Biochemist: The target is a Rad60/SUMO-like domain-containing protein from Malvaceae: MTKIKGLSRVKEEDPIVVKVQGQTQANTLNYWMGRNTPLRFLMLDYCERTGAVFEYTRFHVDGLRISSTKTPHDLEMEDGDIIDANSNQSGG

The starting nanobody, numbered sequentially along its chain, is: QVQLQESGGGLVQAGGSLRLSCAASGNTSSIARTGWYRQAPGKERELVASITSGGSTSYADSVKGRFTISRDNAKNTVYLQMNSLKPEDTAVYYCAAGEPPPGLTPSYGLYQIYYWGQGTQVTVSS

Predicted complex (target, then binder):
Amino acid sequence: MTKIKGLSRVKEEDPIVVKVQGQTQANTLNYWMGRNTPLRFLMLDYCERTGAVFEYTRFHVDGLRISSTKTPHDLEMEDGDIIDANSNQSGG
Amino acid sequence: QVQLQESGGGLVQAGGSLRLSCAASGNTSSIARTGWYRQAPGKERELVASITSGGSTSYADSVKGRFTISRDNAKNTVYLQMNSLKPEDTAVYYCAAGEPPPGLTPSYGLYQIYYWGQGTQVTVSS
Repeated sequence: MTKIKGLSRVKEEDPIVVKVQGQTQANTLNYWMGRNTPLRFLMLDYCERTGAVFEYTRFHVDGLRISSTKTPHDLEMEDGDIIDANSNQSGG
Repeated sequence: QVQLQESGGGLVQAGGSLRLSCAASGNTSSIARTGWYRQAPGKERELVASITSGGSTSYADSVKGRFTISRDNAKNTVYLQMNSLKPEDTAVYYCAAGEPPPGLTPSYGLYQIYYWGQGTQVTVSS
């Protein structure tokens, strides 16, 4: 029996590129991400790198707020899809 | 810091072949995935192929069976062998490299794309 795609639980999936877009180009980051990887990991890393506070940051795809427990597979995302990140800071 | 330098682009007739190279220099130990993007005039960049430090590969459907990505760890170089080239493959090809977020293992399948090359032109004439 030869190697068969989809038989293994090893993450040999076709990753997609996801762009996370903030208010400025400096706050726009690109990720390679597996289709079954929870978006929480991307959201946390984005906030850490941009200085945003995770609890005050909302993420949207096509205007719909997304939950951090969802995966690209759950949202039917494709390569090149954009997540919009909006951070609410009072007084700012 | 890491610098990526692409080479191997050029003009080739349809049906021909080219091999692109992406040489990484600097502090390359953190790189866990390297890949190739292309951008045709008036289009967004699209992922073509990528390879992890562990050898796992991925390809866009449009190039599957025609392109092969490989790596030479001793030279810190990733190659894209492009066979059966078509005019639609005409684009600037960019090398990109990513690393997992701090505290995550590569098994999570998340890499922040942190480094980009300057690009190399591939032109496929009919």

Structural biologist: All structures and binding outcomes here are computed, not measured.

Biochemist: In the first trial, does G35Y weaken or strengthen the binder's grip?

Structural biologist: It greatly weakens the predicted grip. Gly35 in CDR1 only grazes the target's Trp32, and tyrosine leaves no reliable binding pose, perhaps because its ring has no room.

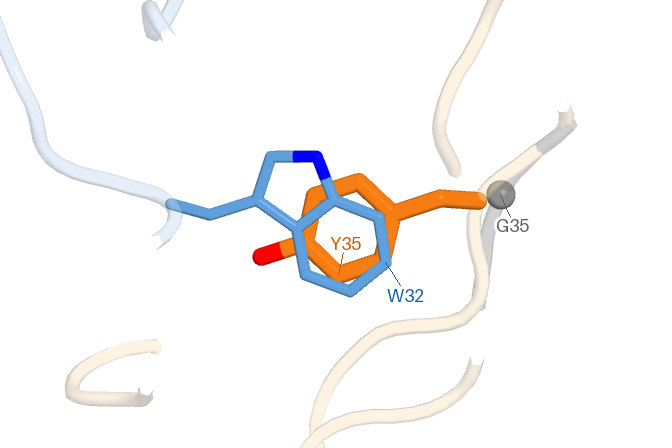
G35Y laid onto the parent's pose near target Trp32, with the old residue gray, the new orange and the target blue. Throughout, dashed lines are the polar contacts of just the one model drawn; the description keeps to bonds found in a majority of the models.

Biochemist: Is L104W predicted to be the better binder?

Structural biologist: No, far worse. Leu104 in CDR3 rests against the target's helical Phe41. With tryptophan no convincing complex emerges, suggesting it is too bulky there.

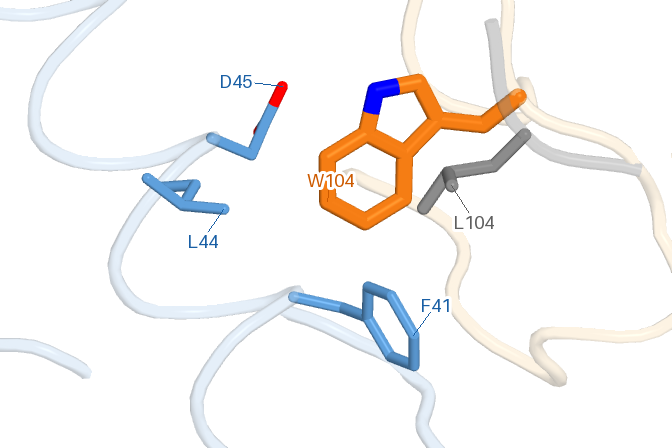
L104W with target Phe41, Leu44 and Asp45.

Biochemist: Does L110T bind better than the parent sequence?

Structural biologist: No, it is modelled as much poorer. Leu110 in CDR3 nestles among the target's Tyr31, Met33, Phe41 and Leu42. Shorter, polar threonine probably cannot fill that hydrophobic pocket, and the pose becomes uncertain.

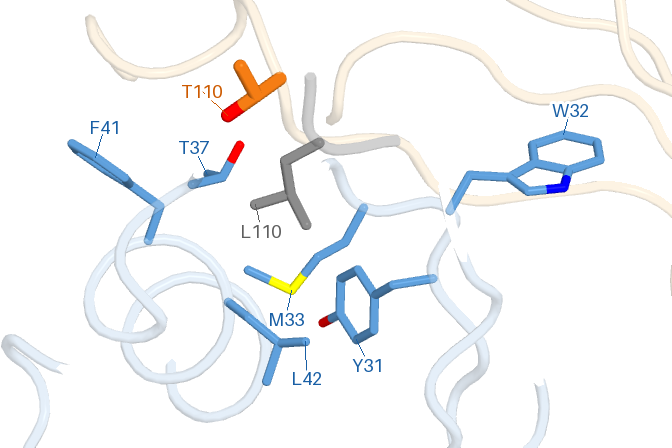
L110T laid onto the parent's pose among target Tyr31, Met33, Phe41 and Leu42.

Biochemist: What's the verdict on L104W, S107D and Q112W together in CDR3?

Structural biologist: Unfavorable: much weaker predicted binding, with no dependable pose. In the parent, Leu104 meets target Phe41, Ser107 has no lasting contact, and Gln112 lies against target Tyr31 and Arg49. L104W is damaging alone, so the other two cannot be judged.

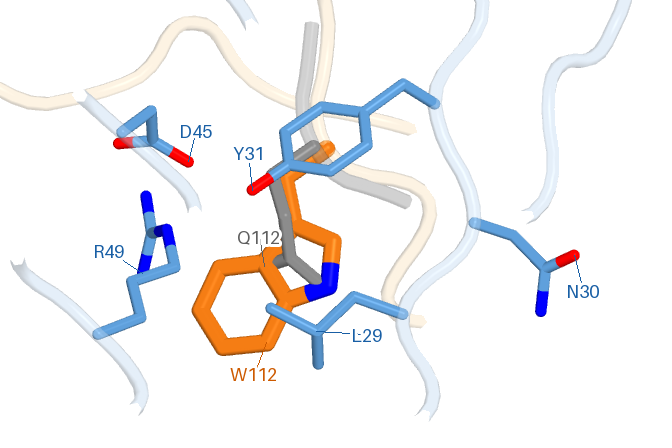
Q112W with target Tyr31, Asp45 and Arg49.

Biochemist: Can I order G109I without worrying about losing binding?

Structural biologist: No, binding is expected to drop. This CDR3 position keeps its backbone hydrogen bond with target Gly34, adds one to target Thr37 and touches target Glu12. However, binder Tyr108 loses its own bond to Thr37, and binder Ser58 leaves target Pro15, which may outweigh the gains.

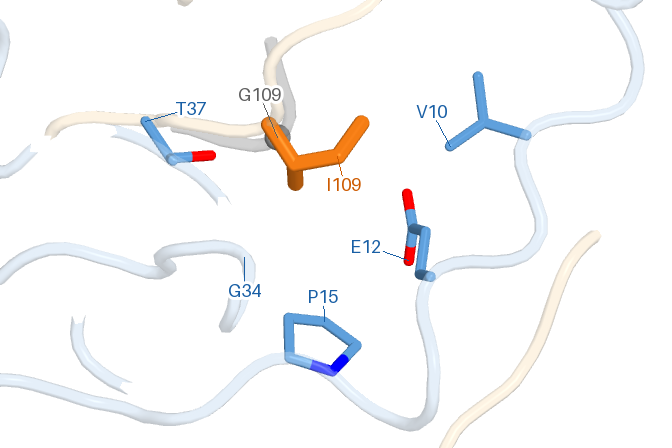
G109I with target Glu12, Pro15, Gly34 and Thr37.

Biochemist: Does R33A loosen or tighten the grip?

Structural biologist: It loosens the predicted grip sharply. Arg33 in CDR1 lies against the target's Trp32. Alanine is probably too short to cover that ring, and no clear pose remains.

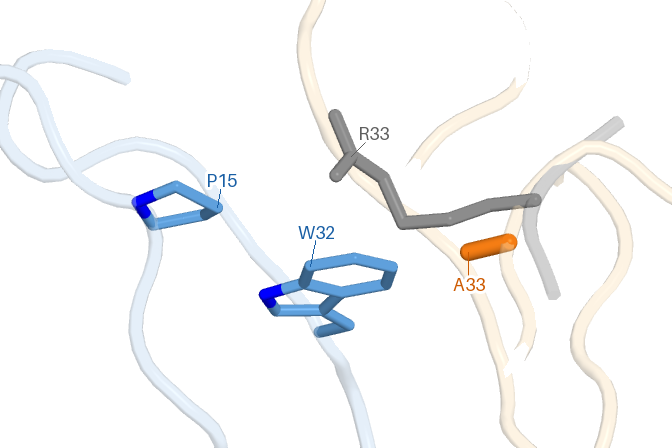
R33A with target Pro15 and Trp32.

Biochemist: Is Y114K predicted to bind better?

Structural biologist: Yes, far better, and it becomes the parent sequence. Tyr114 in CDR3 only brushes the target's Arg49, while lysine puts a positive charge near that positive side chain. That would normally repel, so the contacts don't explain the gain.

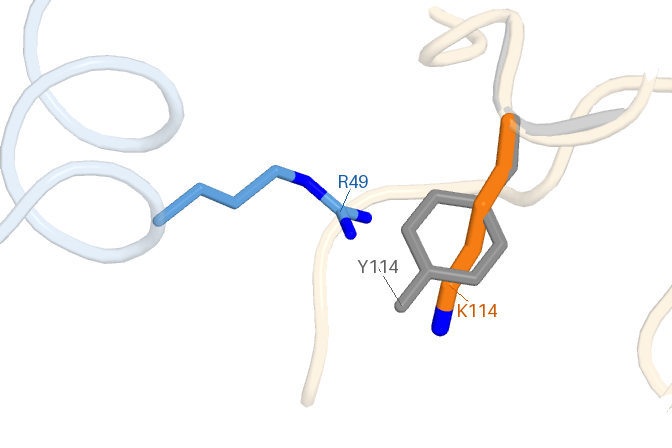
Y114K with target Arg49.

Biochemist: Does I113F improve on this parent sequence?

Structural biologist: No, its computed binding is much poorer. Ile113 in CDR3 fits against the target's Val17, Asn30, Tyr31 and Trp32, pairing backbones with Asn30. Phenylalanine gives no reliable pose; its rigid ring may fit these strands less well.

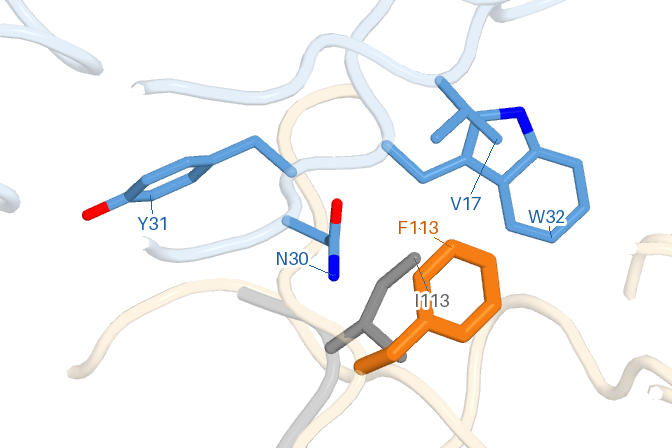
I113F with target Val17, Asn30, Tyr31 and Trp32.

Biochemist: What's the verdict on Y108R, L110F and Y111F in CDR3?

Structural biologist: Unfavorable: far weaker predicted binding and an unsettled pose. In the parent, Tyr108 contacts target Thr37 and Phe41, Leu110 fills the pocket, and Tyr111 hydrogen-bonds to target Glu12 while pairing backbones with target Trp32. Losing a ring, crowding the pocket or removing a hydroxyl could each contribute.

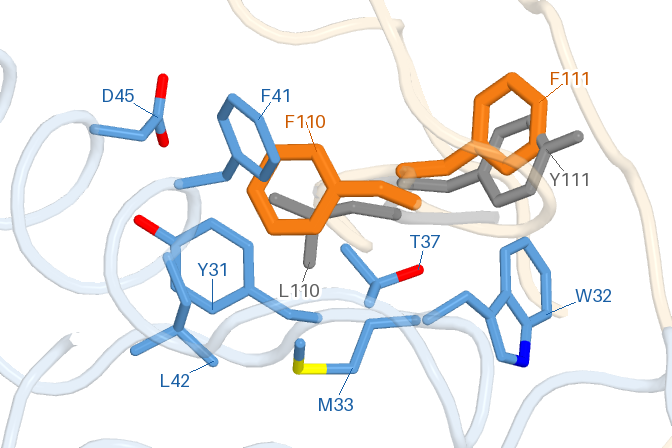
L110F and Y111F with target Tyr31, Trp32, Met33 and Phe41.

Biochemist: Can I order A97I and expect to keep binding?

Structural biologist: No, predicted binding drops. Either residue at this CDR3 position only skims target Trp32. Elsewhere, binder Gln112 loses a hydrogen bond to target Arg49, and binder Lys114 is no longer near that arginine, so the added bulk may shift the loop.

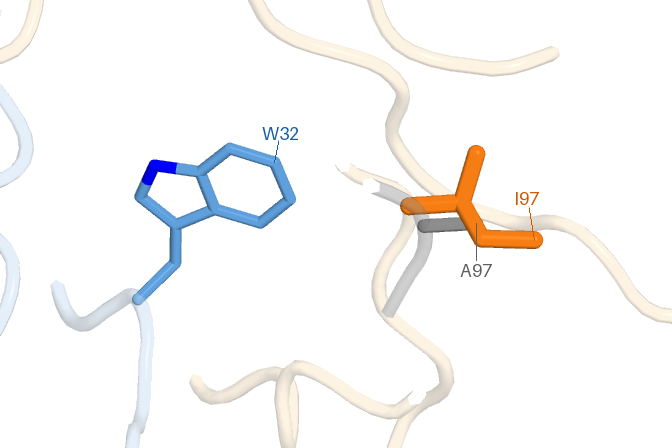
A97I with target Trp32.

Biochemist: Does G109E weaken or strengthen the grip?

Structural biologist: It strengthens the predicted grip and joins Y114K in the parent sequence. Binder Glu109 keeps the backbone bond with target Gly34 and takes over binder Tyr108's bond to target Thr37. Tyr108 now leans on target Thr37 and Pro38, and binder Glu99 on target Arg49. Isoleucine makes the same backbone bonds yet fares worse, so the benefit may lie in glutamate's polarity or the extra packing.

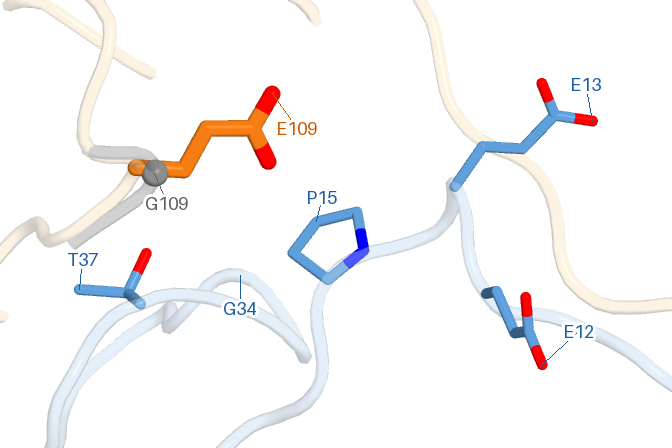
G109E with target Glu12, Gly34 and Thr37.

Biochemist: Is L110W predicted to be the better binder?

Structural biologist: No, far worse. Leucine's fit among target Tyr31, Met33, Phe41 and Leu42 gives way to an uncertain pose. Tryptophan is hydrophobic but probably overfills the pocket.

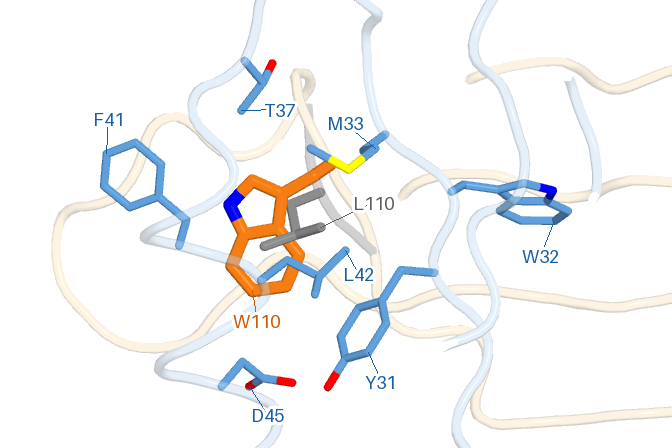
L110W with target Tyr31, Met33, Phe41 and Leu42.

Biochemist: Does L110P outperform the parent sequence?

Structural biologist: No, it is predicted to bind much more poorly, with no trustworthy pose. Proline lacks leucine's reach into the pocket and may distort the backbone where binder Tyr111 pairs with target Trp32.

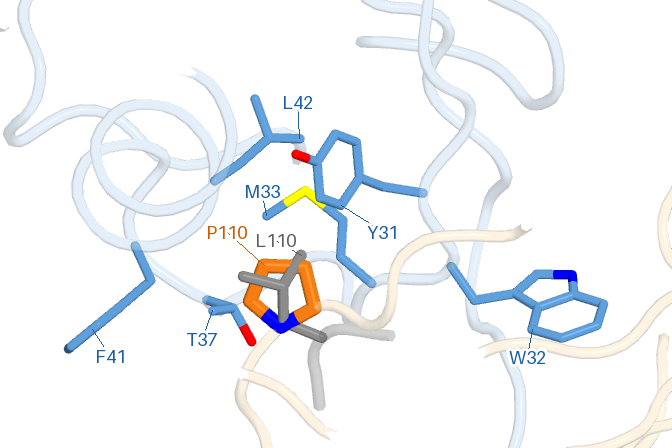
L110P with target Tyr31, Trp32, Met33 and Phe41.

Biochemist: What's the verdict on A96I, E109T and I113F in CDR3?

Structural biologist: Unfavorable: much weaker computed binding. All three keep their target partners: Trp32 for Ile96, Gly34 and Thr37 for Thr109, and the strands for Phe113. However, binder Tyr37, Ser58 and Glu99 lose contacts with target Trp32, Asp14 and Arg49, respectively. I113F is a suspect from its earlier trial, but this combination doesn't isolate it.

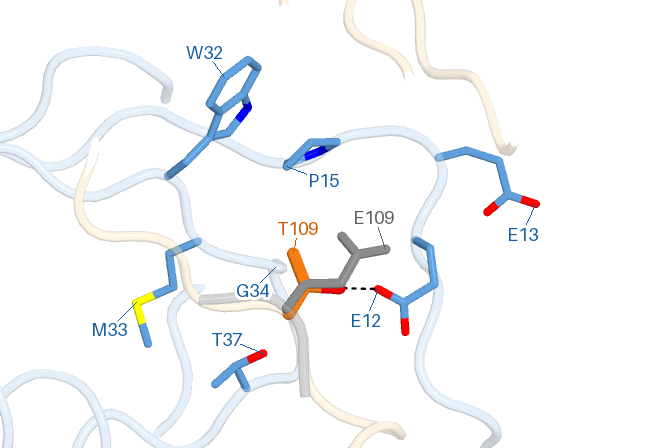
E109T with target Glu12, Gly34 and Thr37.

Biochemist: Can I order G35V without risking binding?

Structural biologist: No, expect a large drop. Valine presses on target Trp32, which glycine hardly reaches, but binder Ala96 loses that ring. Binder Ser58 also loses its bond to target Asp14, and binder Glu99 its packing against target Arg49. As with tyrosine, crowding seems likely.

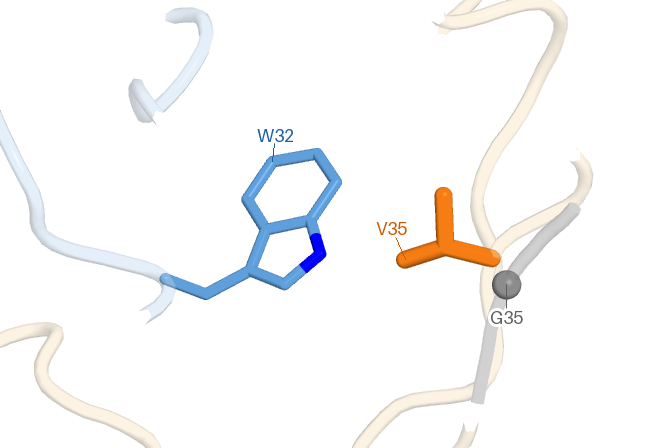
G35V with target Trp32.

Biochemist: Do R33L, S58N and P100L together weaken or strengthen the grip?

Structural biologist: They strengthen the predicted grip and are carried forward. Leu33 in CDR1 still covers target Trp32, suggesting that nonpolar reach matters more than charge there. Asn58 in CDR2 keeps target Pro15 but loses the bond to target Asp14, and Leu100 in CDR3, like proline, only grazes target Arg49.

Binder Ser50 and the Leu47 backbone gain hydrogen bonds to target Trp32 and Asp79, respectively. Meanwhile, binder Tyr37, Ala96 and Tyr108 lose some packing, and binder Asp61 nears the like-charged target Asp14. No single substitution can take the credit.

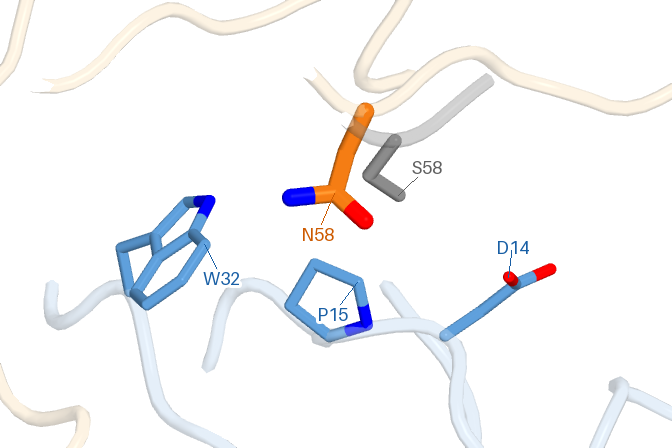
S58N with target Asp14, Pro15 and Trp32.

Biochemist: Which design is best overall?

Structural biologist: The one carrying R33L, S58N, P100L, G109E and Y114K, with a confidently modelled interface and far better predicted binding than the start: QVQLQESGGGLVQAGGSLRLSCAASGNTSSIALTGWYRQAPGKERELVASITSGGSTNYADSVKGRFTISRDNAKNTVYLQMNSLKPEDTAVYYCAAGELPPGLTPSYELYQIKYWGQGTQVTVSS

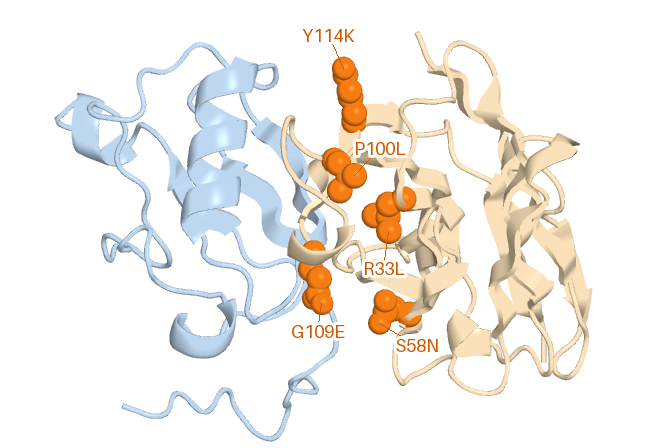
The final complex, with the target pale blue, the binder pale orange and side chains differing from the start as orange spheres.

Biochemist: What does this target want from a binder?

Structural biologist: The predictions favor a CDR3 whose backbone at positions 109, 111 and 113 pairs with the target's Gly34, Trp32 and Asn30. Side-chain shape appears crucial: binder Leu110 suits the hydrophobic pocket, Ile113 the strands, and Leu104 and Tyr108 the surface of target Phe41. Around target Trp32, they favor glycine at binder position 35, alanine at 97, and enough length at 33 to cover the ring, as leucine or arginine provides. They also favor binder Glu109 and Lys114, although the lysine's benefit is unexplained.

They argue against threonine, proline or tryptophan at 110, tryptophan at 104, phenylalanine at 113, isoleucine at 109, alanine at 33, and added bulk at 35 or 97.